Engineer: The target is a Rhodovulum protein of the polyketide cyclase / dehydrase and lipid transport family, possibly a single domain. Its site combines largely nonpolar strand residues with a helical stretch bearing leucines, alanines and arginines.

The target sequence is: MDRFVIDHAAPVRTVAHELIPASRERVWHTLTDFERWPAWNDTIRGVRQIGPLAHGSVLIWTDAHGLTLIAQIARLEPCACIGWIGQAGEVQAGYLLTLIEKGDATLASVEASVASGLARQLPGLTERALNAALRRGLAALGRESVRRSA

The starting minibinder, of 92 residues, is: MSPEERRRLERLIASSFYFMALPIVVTLAREAGELDEDLRRVARAFVKVIRRYLPGARREEVRRAFLKFFAKLPPSPEYEQLKRELLRALEE

Here is the predicted structure of the unmutated complex.
């Protein structure tokens, strides 16, 4: 069963954008080169991709603190869109990245939805914190995509 | 509590920290200014969630689960502060 990546009924949903001065293809390849993320994203210690870059494949993330998270790719349109969902107990989260060509640059957008007891109790605080984390992630993607363009 | 309830408690703690509390702590620490009060709000809200979802969990069982979880994390002043606020909220 295909699940929508973004749960529009979730108590927390947010979106962040960044205009990256790199081609859409360059941004896409930087983004989906998951096992190289630790080289440019300081919140990630490792990523293991199980399966091809395709719907249904698994991404095993190890964050900077050594904690392992398991996600599944749930949407993929090469060079245009990738989304994944993660679930741990009662917490459900979805992340959807979209790349739009803007001349020789790329408008990168990330939307996220989170459903959990904590998100229901503190939706405003949770939304602000999630949005800041998404903006930081986009900034790192942008810096690496530009570096790879040089 | 039952082994099943213990597993649910441990999963609730871990998932909240990986998907909700940990990003909040890191993000707010980097923005400065309101970390102490925001950590207190998170701690109180999370204890409320535990009490609502696992009303049979005893205070000492929740305390032990918090300590077990934080023992797996690298040292951090922010994580120590969050741990303290969680333990304080649990006693309230």
């Amino acid at each position: 069963m295909d699940r929508f990546v973004i749960d529009h009924a979730a108590p927390v949903r947010t979106v962040a954008h960044e205009l990256i001065p790199a081609s859409r293809e360059r941004v896409w390849h930087t983004l989906t080169d998951f096992e190289r993320w630790p080289a440019w994203n300081d919140t990630i210690r490792g990523v293991r991709q199980i399966g091809p870059l395709a719907h249904g494949s698994v991404l095993i993330w190890t964050d900077a603190h050594g904690l392992t998270l398991i996600a599944q790719i749930a949407r993929l349109e090469p060079c245009a869109c990738i989304g994944w969902i993660g679930q741990a107990g009662e917490v459900q989260a979805g992340y959807l990245l979209t790349l739009i060509e803007k001349g020789d640059a790329t408008l990168a957008s990330v939307e996220a939805s989170v459903a959990s007891g904590l998100a229901r109790q503190l939706p405003g605080l949770t939304e602000r914190a999630l949005n800041a984390a998404l903006r930081r992630g986009l900034a790192a993607l942008g810096r690496e995509s530009v570096r790879r363009s040089a | 509590m039952s082994p099943e309830e213990r597993r649910r408690l441990e999963r609730l703690i871990a998932s909240s920290f990986y998907f909700m509390a940990l990003p909040i702590v890191v993000t707010l620490a980097r923005e400065a200014g309101e970390l102490d009060e925001d950590l207190r709000r998170v701690a109180r809200a999370f204890v409320k969630v535990i009490r609502r979802y696992l009303p049979g969990a005893r205070r000492e069982e929740v305390r032990r689960a918090f300590l077990k979880f934080f023992a797996k994390l690298p040292p951090s002043p922010e994580y120590e502060q969050l741990k303290r606020e969680l333990l304080r909220a649990l006693e309230e």

Analyst: Every structure here, like every gain, loss or unchanged result, is a computational estimate rather than a measurement. Each mutant is built on and compared with the incumbent, the best design so far, and substitutions are always in the binder.

Engineer: Might p.Ala45Ile be expected to bind the target more poorly?

Analyst: Yes, poorer binding is expected. Ala45, in the binder's third helix, sits against target Gln121 and Leu122. With isoleucine there is no reliable placement of the binder, so the new contacts are unknown. A branched side chain may need more room than this spot offers.

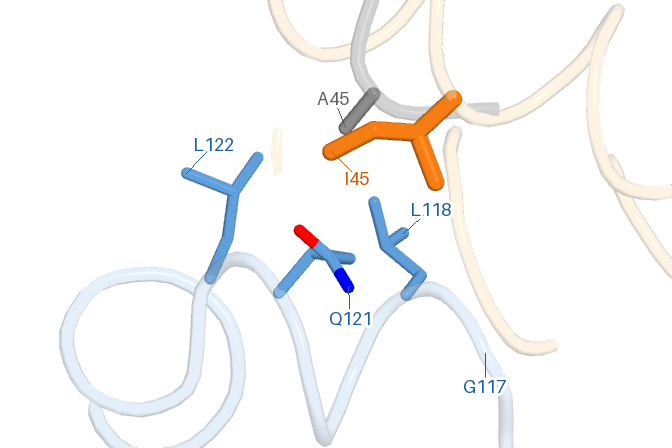
Binder p.Ala45Ile, with the old side chain gray, the new one orange, and target Gly117, Leu118, Gln121 and Leu122 blue. Here and below, any dashes link polar atoms that lie close in one sampled model; the discussion ignores those that don't recur across predictions.

Engineer: Would p.Val49Leu be considered an affinity-maturing change?

Analyst: No, predicted affinity stays flat. Either side chain reaches from the third helix to target Gly117, so the extra carbon seems to add little. Valine stays.

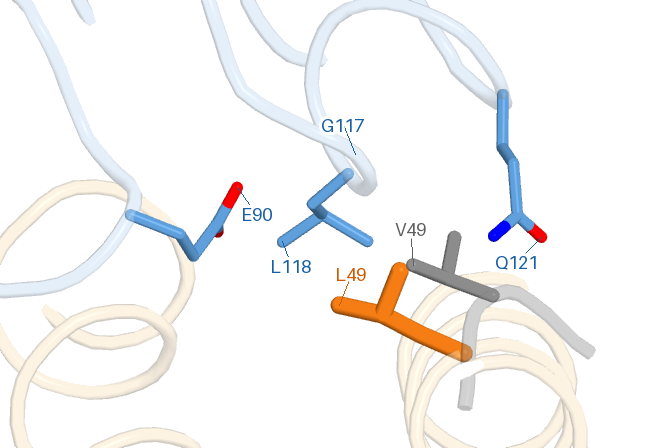
Binder p.Val49Leu beside target Glu90, Gly117, Leu118 and Gln121.

Engineer: Does p.Ser16Glu improve binding, or is it a liability?

Analyst: It greatly improves predicted binding, and this mutant becomes the incumbent. Ser16, in the first helix, only grazes target Glu90 and Val91. Glutamate hydrogen-bonds to target Ser116 and the backbone of Gly117 and Leu118, nestling against the latter pair. Backbone amides at the start of a helix are good partners for a carboxylate, which plausibly outweighs losses elsewhere, including binder Ser15's hydrogen bond to target Ala88.

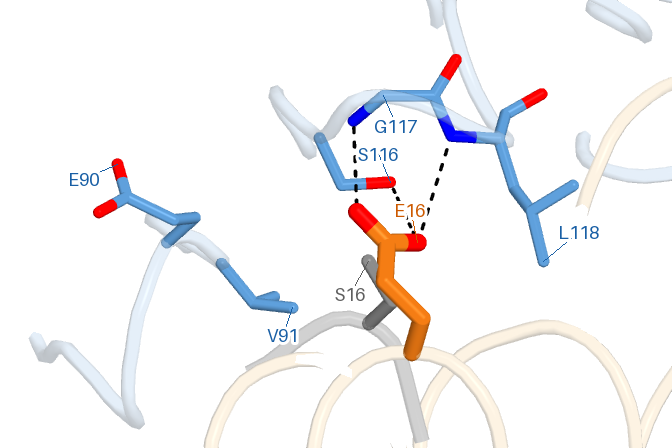
Binder p.Ser16Glu beside target Glu90, Val91, Ser116, Gly117 and Leu118.

Engineer: Tell me whether p.Glu31Asp raises, lowers or preserves binding.

Analyst: It preserves it in the predictions. Glu31, in the second helix, forms a salt bridge with target Arg128, while the shorter aspartate has no lasting target contact. That bridge appears dispensable, though the incumbent keeps glutamate.

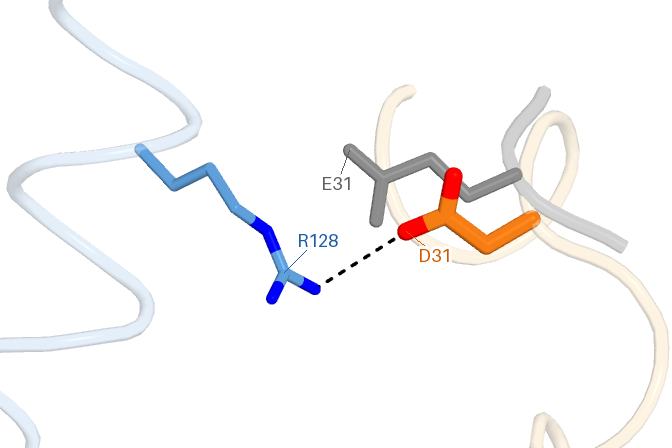
Binder p.Glu31Asp with target Arg128.

Engineer: Weaker or stronger: the binder with p.Arg30Trp?

Analyst: Much weaker, as modelled. Arg30, in the second helix, lies near the like-charged target Arg136. Tryptophan removes that pairing and rests against Arg136, but the binder shifts. Its Leu12 trades target Glu90 for Gly117 and Gln121, its Met20 trades Ser116 for Val91, and its Tyr18 leaves His65. The rearrangement may cost more than easing the repulsion gains.

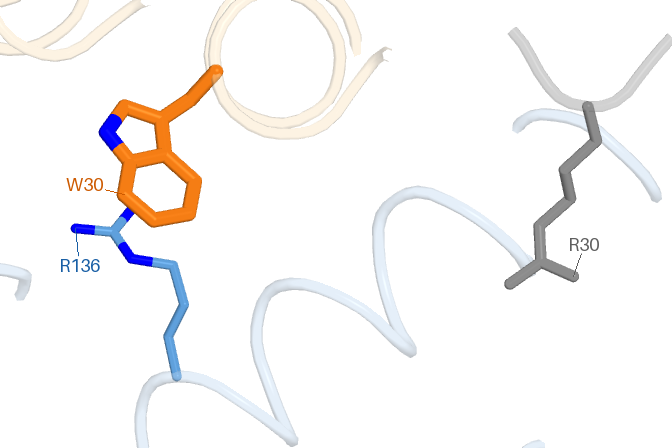
Binder p.Arg30Trp with target Arg136, the old binder overlaid on the new pose.

Engineer: Should we expect poorer binding from p.Ala45Leu?

Analyst: Yes, far poorer binding is expected. Alanine fits against target Gln121 and Leu122, whereas the leucine mutant has no trustworthy bound arrangement. Since isoleucine also suffers here, the likely problem is bulk, wherever the side chain branches.

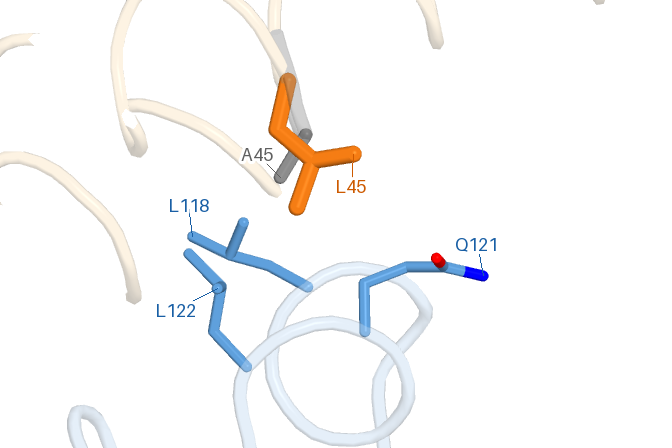
Binder p.Ala45Leu beside target Leu118, Gln121 and Leu122.

Engineer: Does p.Glu31Ile mature affinity?

Analyst: No, it erodes predicted affinity. The salt bridge to target Arg128 gives way to a faint touch on Ala132. Binder Asp38 takes over the bridge, but binder Leu22 and Val49 lose target His65 and Leu118, respectively. Aspartate gives up the same bridge harmlessly, so these other losses, or a nonpolar group replacing an acid, are likelier causes.

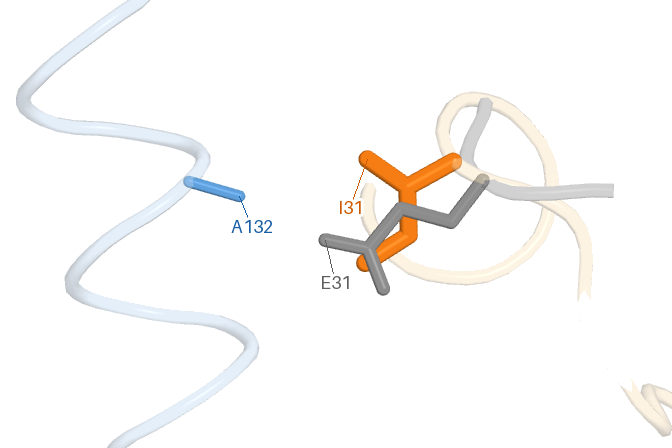
Binder p.Glu31Ile with target Ala132, the old binder overlaid on the new pose.

Engineer: Is p.Ile24Asp an improvement or a liability?

Analyst: It is a large improvement in computed binding, and is carried forward. Ile24, in the second helix, leans on target Leu125 and Thr126. Aspartate instead lies along Ala129, Ala132 and Ala133 and forms a salt bridge with target Arg136. Binder Ser15 also regains its hydrogen bond to the target's Ala88 backbone. Giving the arginine an opposite charge probably accounts for much of the gain, despite some lost packing by binder Tyr18, Phe19 and Met20.

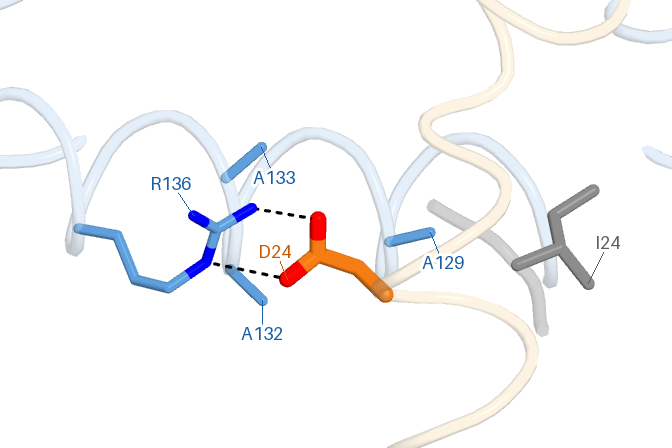
Binder p.Ile24Asp with target Ala129, Ala132, Ala133 and Arg136, the old binder overlaid on the new pose.

Engineer: Does p.Lys48His raise, lower or preserve binding?

Analyst: It is predicted to preserve it. Lys48, in the third helix, just brushes target Gln121, while histidine lies against it and makes a hydrogen bond. Such a bond may merely replace one with water. Lysine stays.

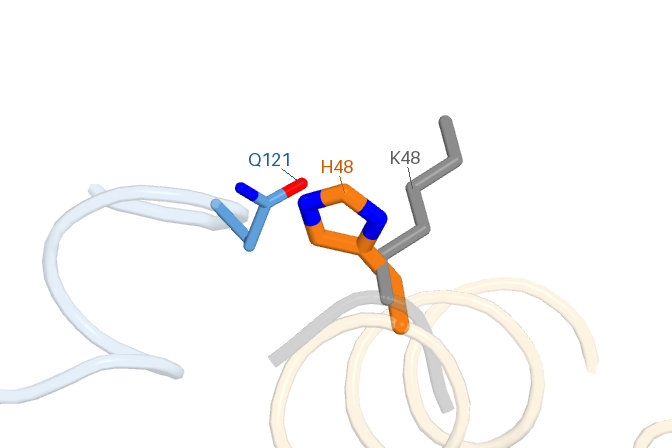
Binder p.Lys48His with target Gln121.

Engineer: Up, down or flat: how do p.Ser15Thr and p.Tyr18Trp together affect binding?

Analyst: Flat, by prediction. In the first helix, threonine keeps serine's contact with target Ala88 and adds Leu67, but lacks the backbone hydrogen bond. Tryptophan keeps tyrosine's contacts with target Asp63, Leu67 and Leu69 and extends to Ile44. Added packing may offset the lost bond, though the separate effects are unknown. Neither is kept.

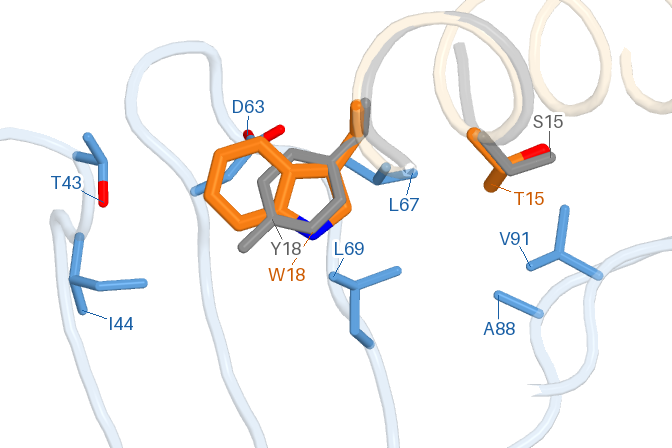
Binder p.Ser15Thr and p.Tyr18Trp among target residues including Ile44, Asp63, Leu67, Leu69 and Ala88.

Engineer: Weaker or stronger with p.Arg11Ala and p.Tyr53Arg?

Analyst: Weaker, as computed. Arg11, in the first helix, skims target Thr68 and Gly89, and alanine makes no persistent contact. Tyr53, in the third, touches target Glu90 and hydrogen-bonds to Arg120. Arginine there gains a salt bridge to Glu90 but brings positive charge near Arg120. Binder Ser15 also loses its hydrogen bond, and Leu12 and Phe19 some packing. Repulsion may contribute, but neither substitution can be blamed alone.

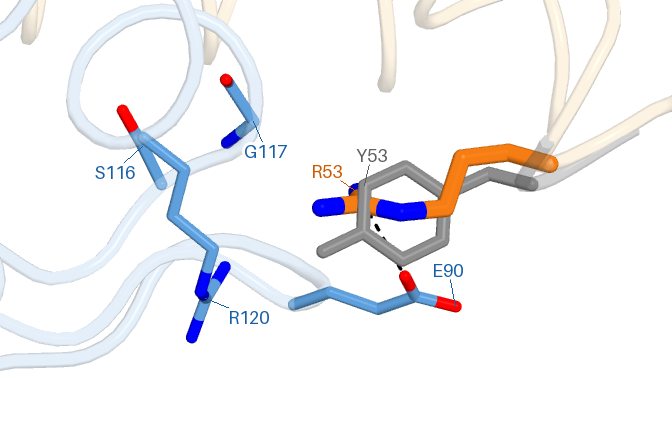
Binder p.Tyr53Arg beside target Glu90, Ser116, Gly117 and Arg120.

Engineer: Might the mutant with p.Ser15Met and p.Ala21Arg bind more poorly?

Analyst: No, it is expected to bind better, and both substitutions enter the incumbent. Methionine gives up serine's hydrogen bond but covers target Leu67 as well as Ala88. In the loop after the first helix, Ala21 touches only target Ala129, whereas arginine also reaches Leu130 and Ala133 and hydrogen-bonds to Tyr95. Binder Ala14 gains target Leu67, while binder Leu12 loses Glu90. Both longer side chains plausibly fill available space, and the credit belongs to the pair.

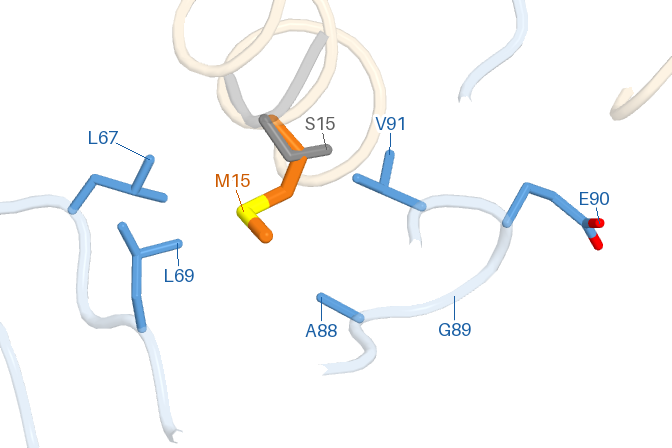
Binder p.Ser15Met among target residues including Leu67, Leu69, Ala88 and Val91.

Engineer: Would p.Phe19Pro with p.Arg41Val count as affinity maturation?

Analyst: No, predicted affinity erodes sharply. Phe19, in the first helix, covers target Leu69, Val91 and Ala93 on the strands, while proline meets Val91 and Val114. In the third helix, valine makes fuller contact with target Leu122 than Arg41 does. Binder Arg21 also loses target Ala129 and Leu130. Proline removes an aromatic ring and tends to distort helices, making it the likelier culprit, though the pair leaves that unproven.

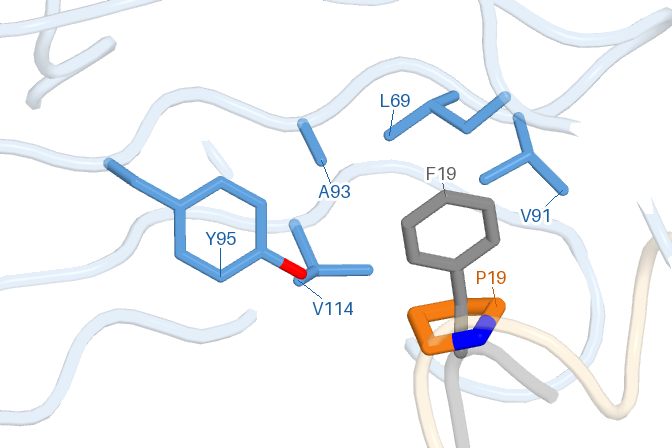
Binder p.Phe19Pro beside target Leu69, Val91, Ala93, Tyr95 and Val114.

Engineer: Say whether p.Phe17Thr raises, lowers or preserves binding.

Analyst: It lowers predicted binding steeply. Phe17, in the first helix, presses against target Leu118, and with threonine the binder cannot be placed with confidence. A small polar side chain probably cannot replace the ring's hydrophobic surface, and may also support the helix less well.

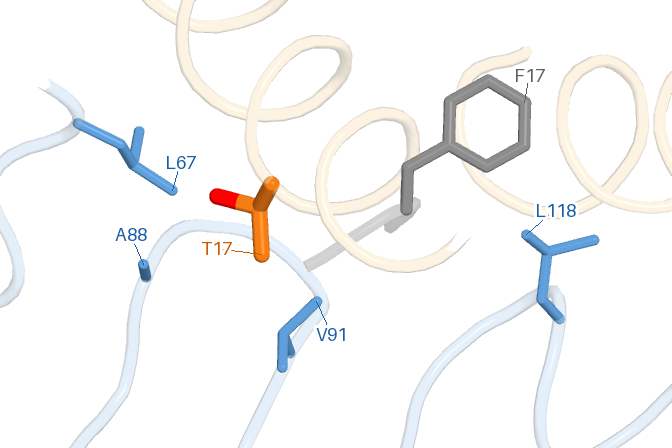
Binder p.Phe17Thr overlaid on the earlier design's pose, with target Leu67, Ala88, Val91 and Leu118.

Engineer: Up, down or flat for p.Lys72Arg?

Analyst: Modelled binding is flat. Lys72, in the fourth helix, scarcely reaches target His65, while arginine hydrogen-bonds to that residue's backbone. The charge is unchanged and the added bond seems to be worth little, so lysine stays.

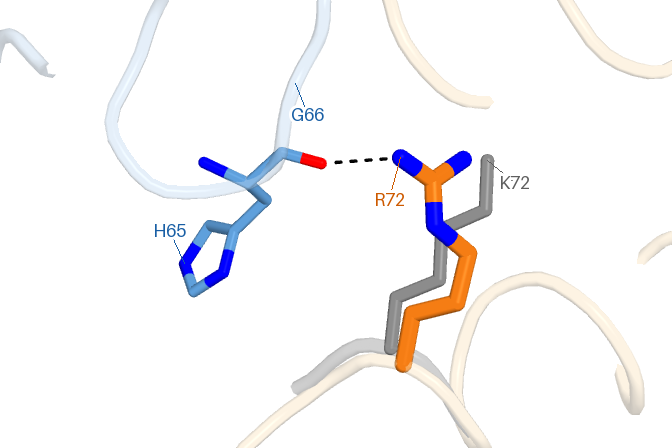
Binder p.Lys72Arg with target His65 and Gly66.

Engineer: Is the binder weaker or stronger with p.Phe46Met?

Analyst: Neither, by prediction. Both side chains reach target Leu118 from the third helix, and binder Met20 gains contact with target Leu122. A flexible hydrophobic group can apparently stand in for this ring, but the incumbent is unchanged.

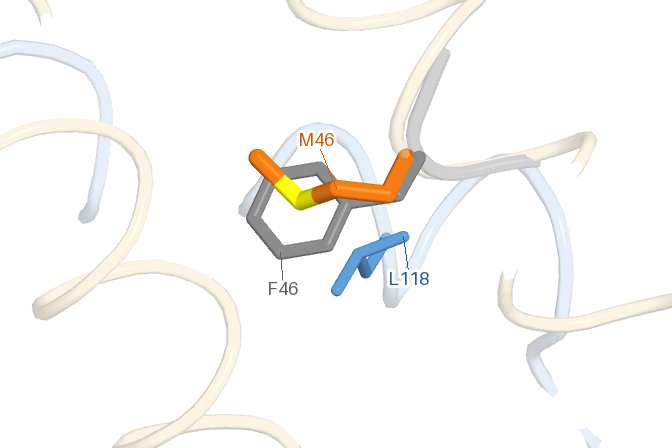
Binder p.Phe46Met with target Leu118.

Engineer: Might p.Val25Ile be expected to bind more poorly?

Analyst: Yes, much poorer binding is expected. Val25, in the second helix, touches target Leu125. Isoleucine keeps that contact and adds Ala129, but binder Phe17 comes away from target Leu118. The extra carbon may wedge the surfaces apart, although the contacts do not fully explain so large a drop.

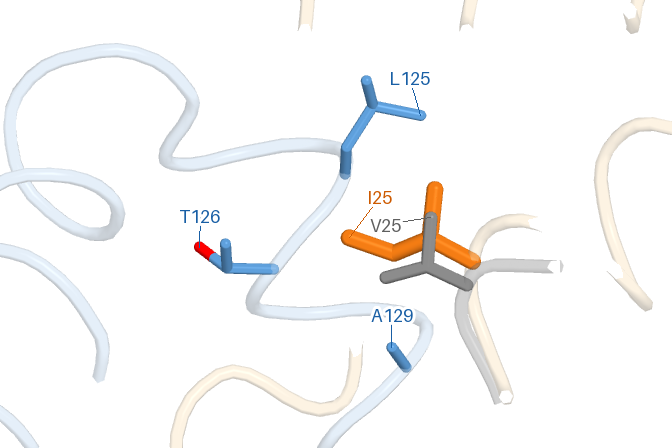
Binder p.Val25Ile beside target Leu125, Thr126 and Ala129.

Engineer: Which design ranks highest overall?

Analyst: The one carrying p.Ser15Met, p.Ser16Glu, p.Ala21Arg and p.Ile24Asp. It is predicted to bind far better than the start, and its interface is modelled with confidence.

Its sequence is: MSPEERRRLERLIAMEFYFMRLPDVVTLAREAGELDEDLRRVARAFVKVIRRYLPGARREEVRRAFLKFFAKLPPSPEYEQLKRELLRALEE

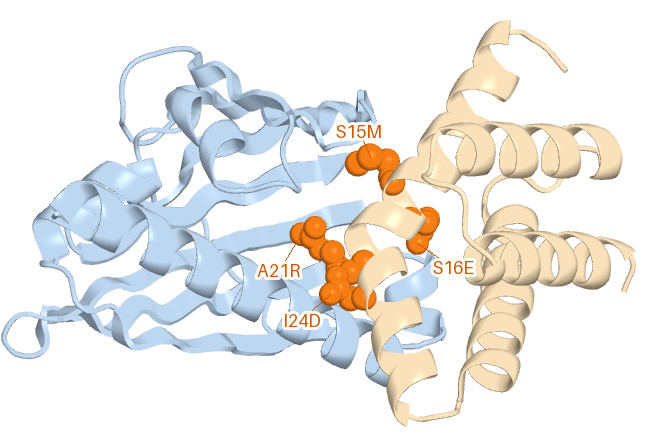
The whole final complex, with the target pale blue, the binder pale orange and side chains that differ from the start as orange spheres.

Engineer: What does this target want from a binder?

Analyst: The predictions favor well-placed acids around a hydrophobic center. Binder Glu16 meets target Ser116 and the backbone of Gly117 and Leu118, while binder Asp24 pairs with target Arg136. As a pair, binder Met15 and Arg21 add reach toward target Leu67 and Tyr95, respectively.

In the center, they favor keeping binder Phe17 against target Leu118 and, less certainly, binder Phe19 on the strands. Binder position 45 appears to need something as small as alanine, and position 25 prefers valine to isoleucine. Positions 46 and 49 tolerate the similar hydrophobic residues tried, and extra hydrogen bonds from 48 or 72 bring no predicted gain.

The predictions argue against added bulk at binder positions 25 and 45, threonine at 17, tryptophan at 30 and isoleucine at 31. Proline at 19 and arginine at 53 are also suspect, though each appears only alongside another substitution. A new contact is best judged together with what it displaces elsewhere in the interface.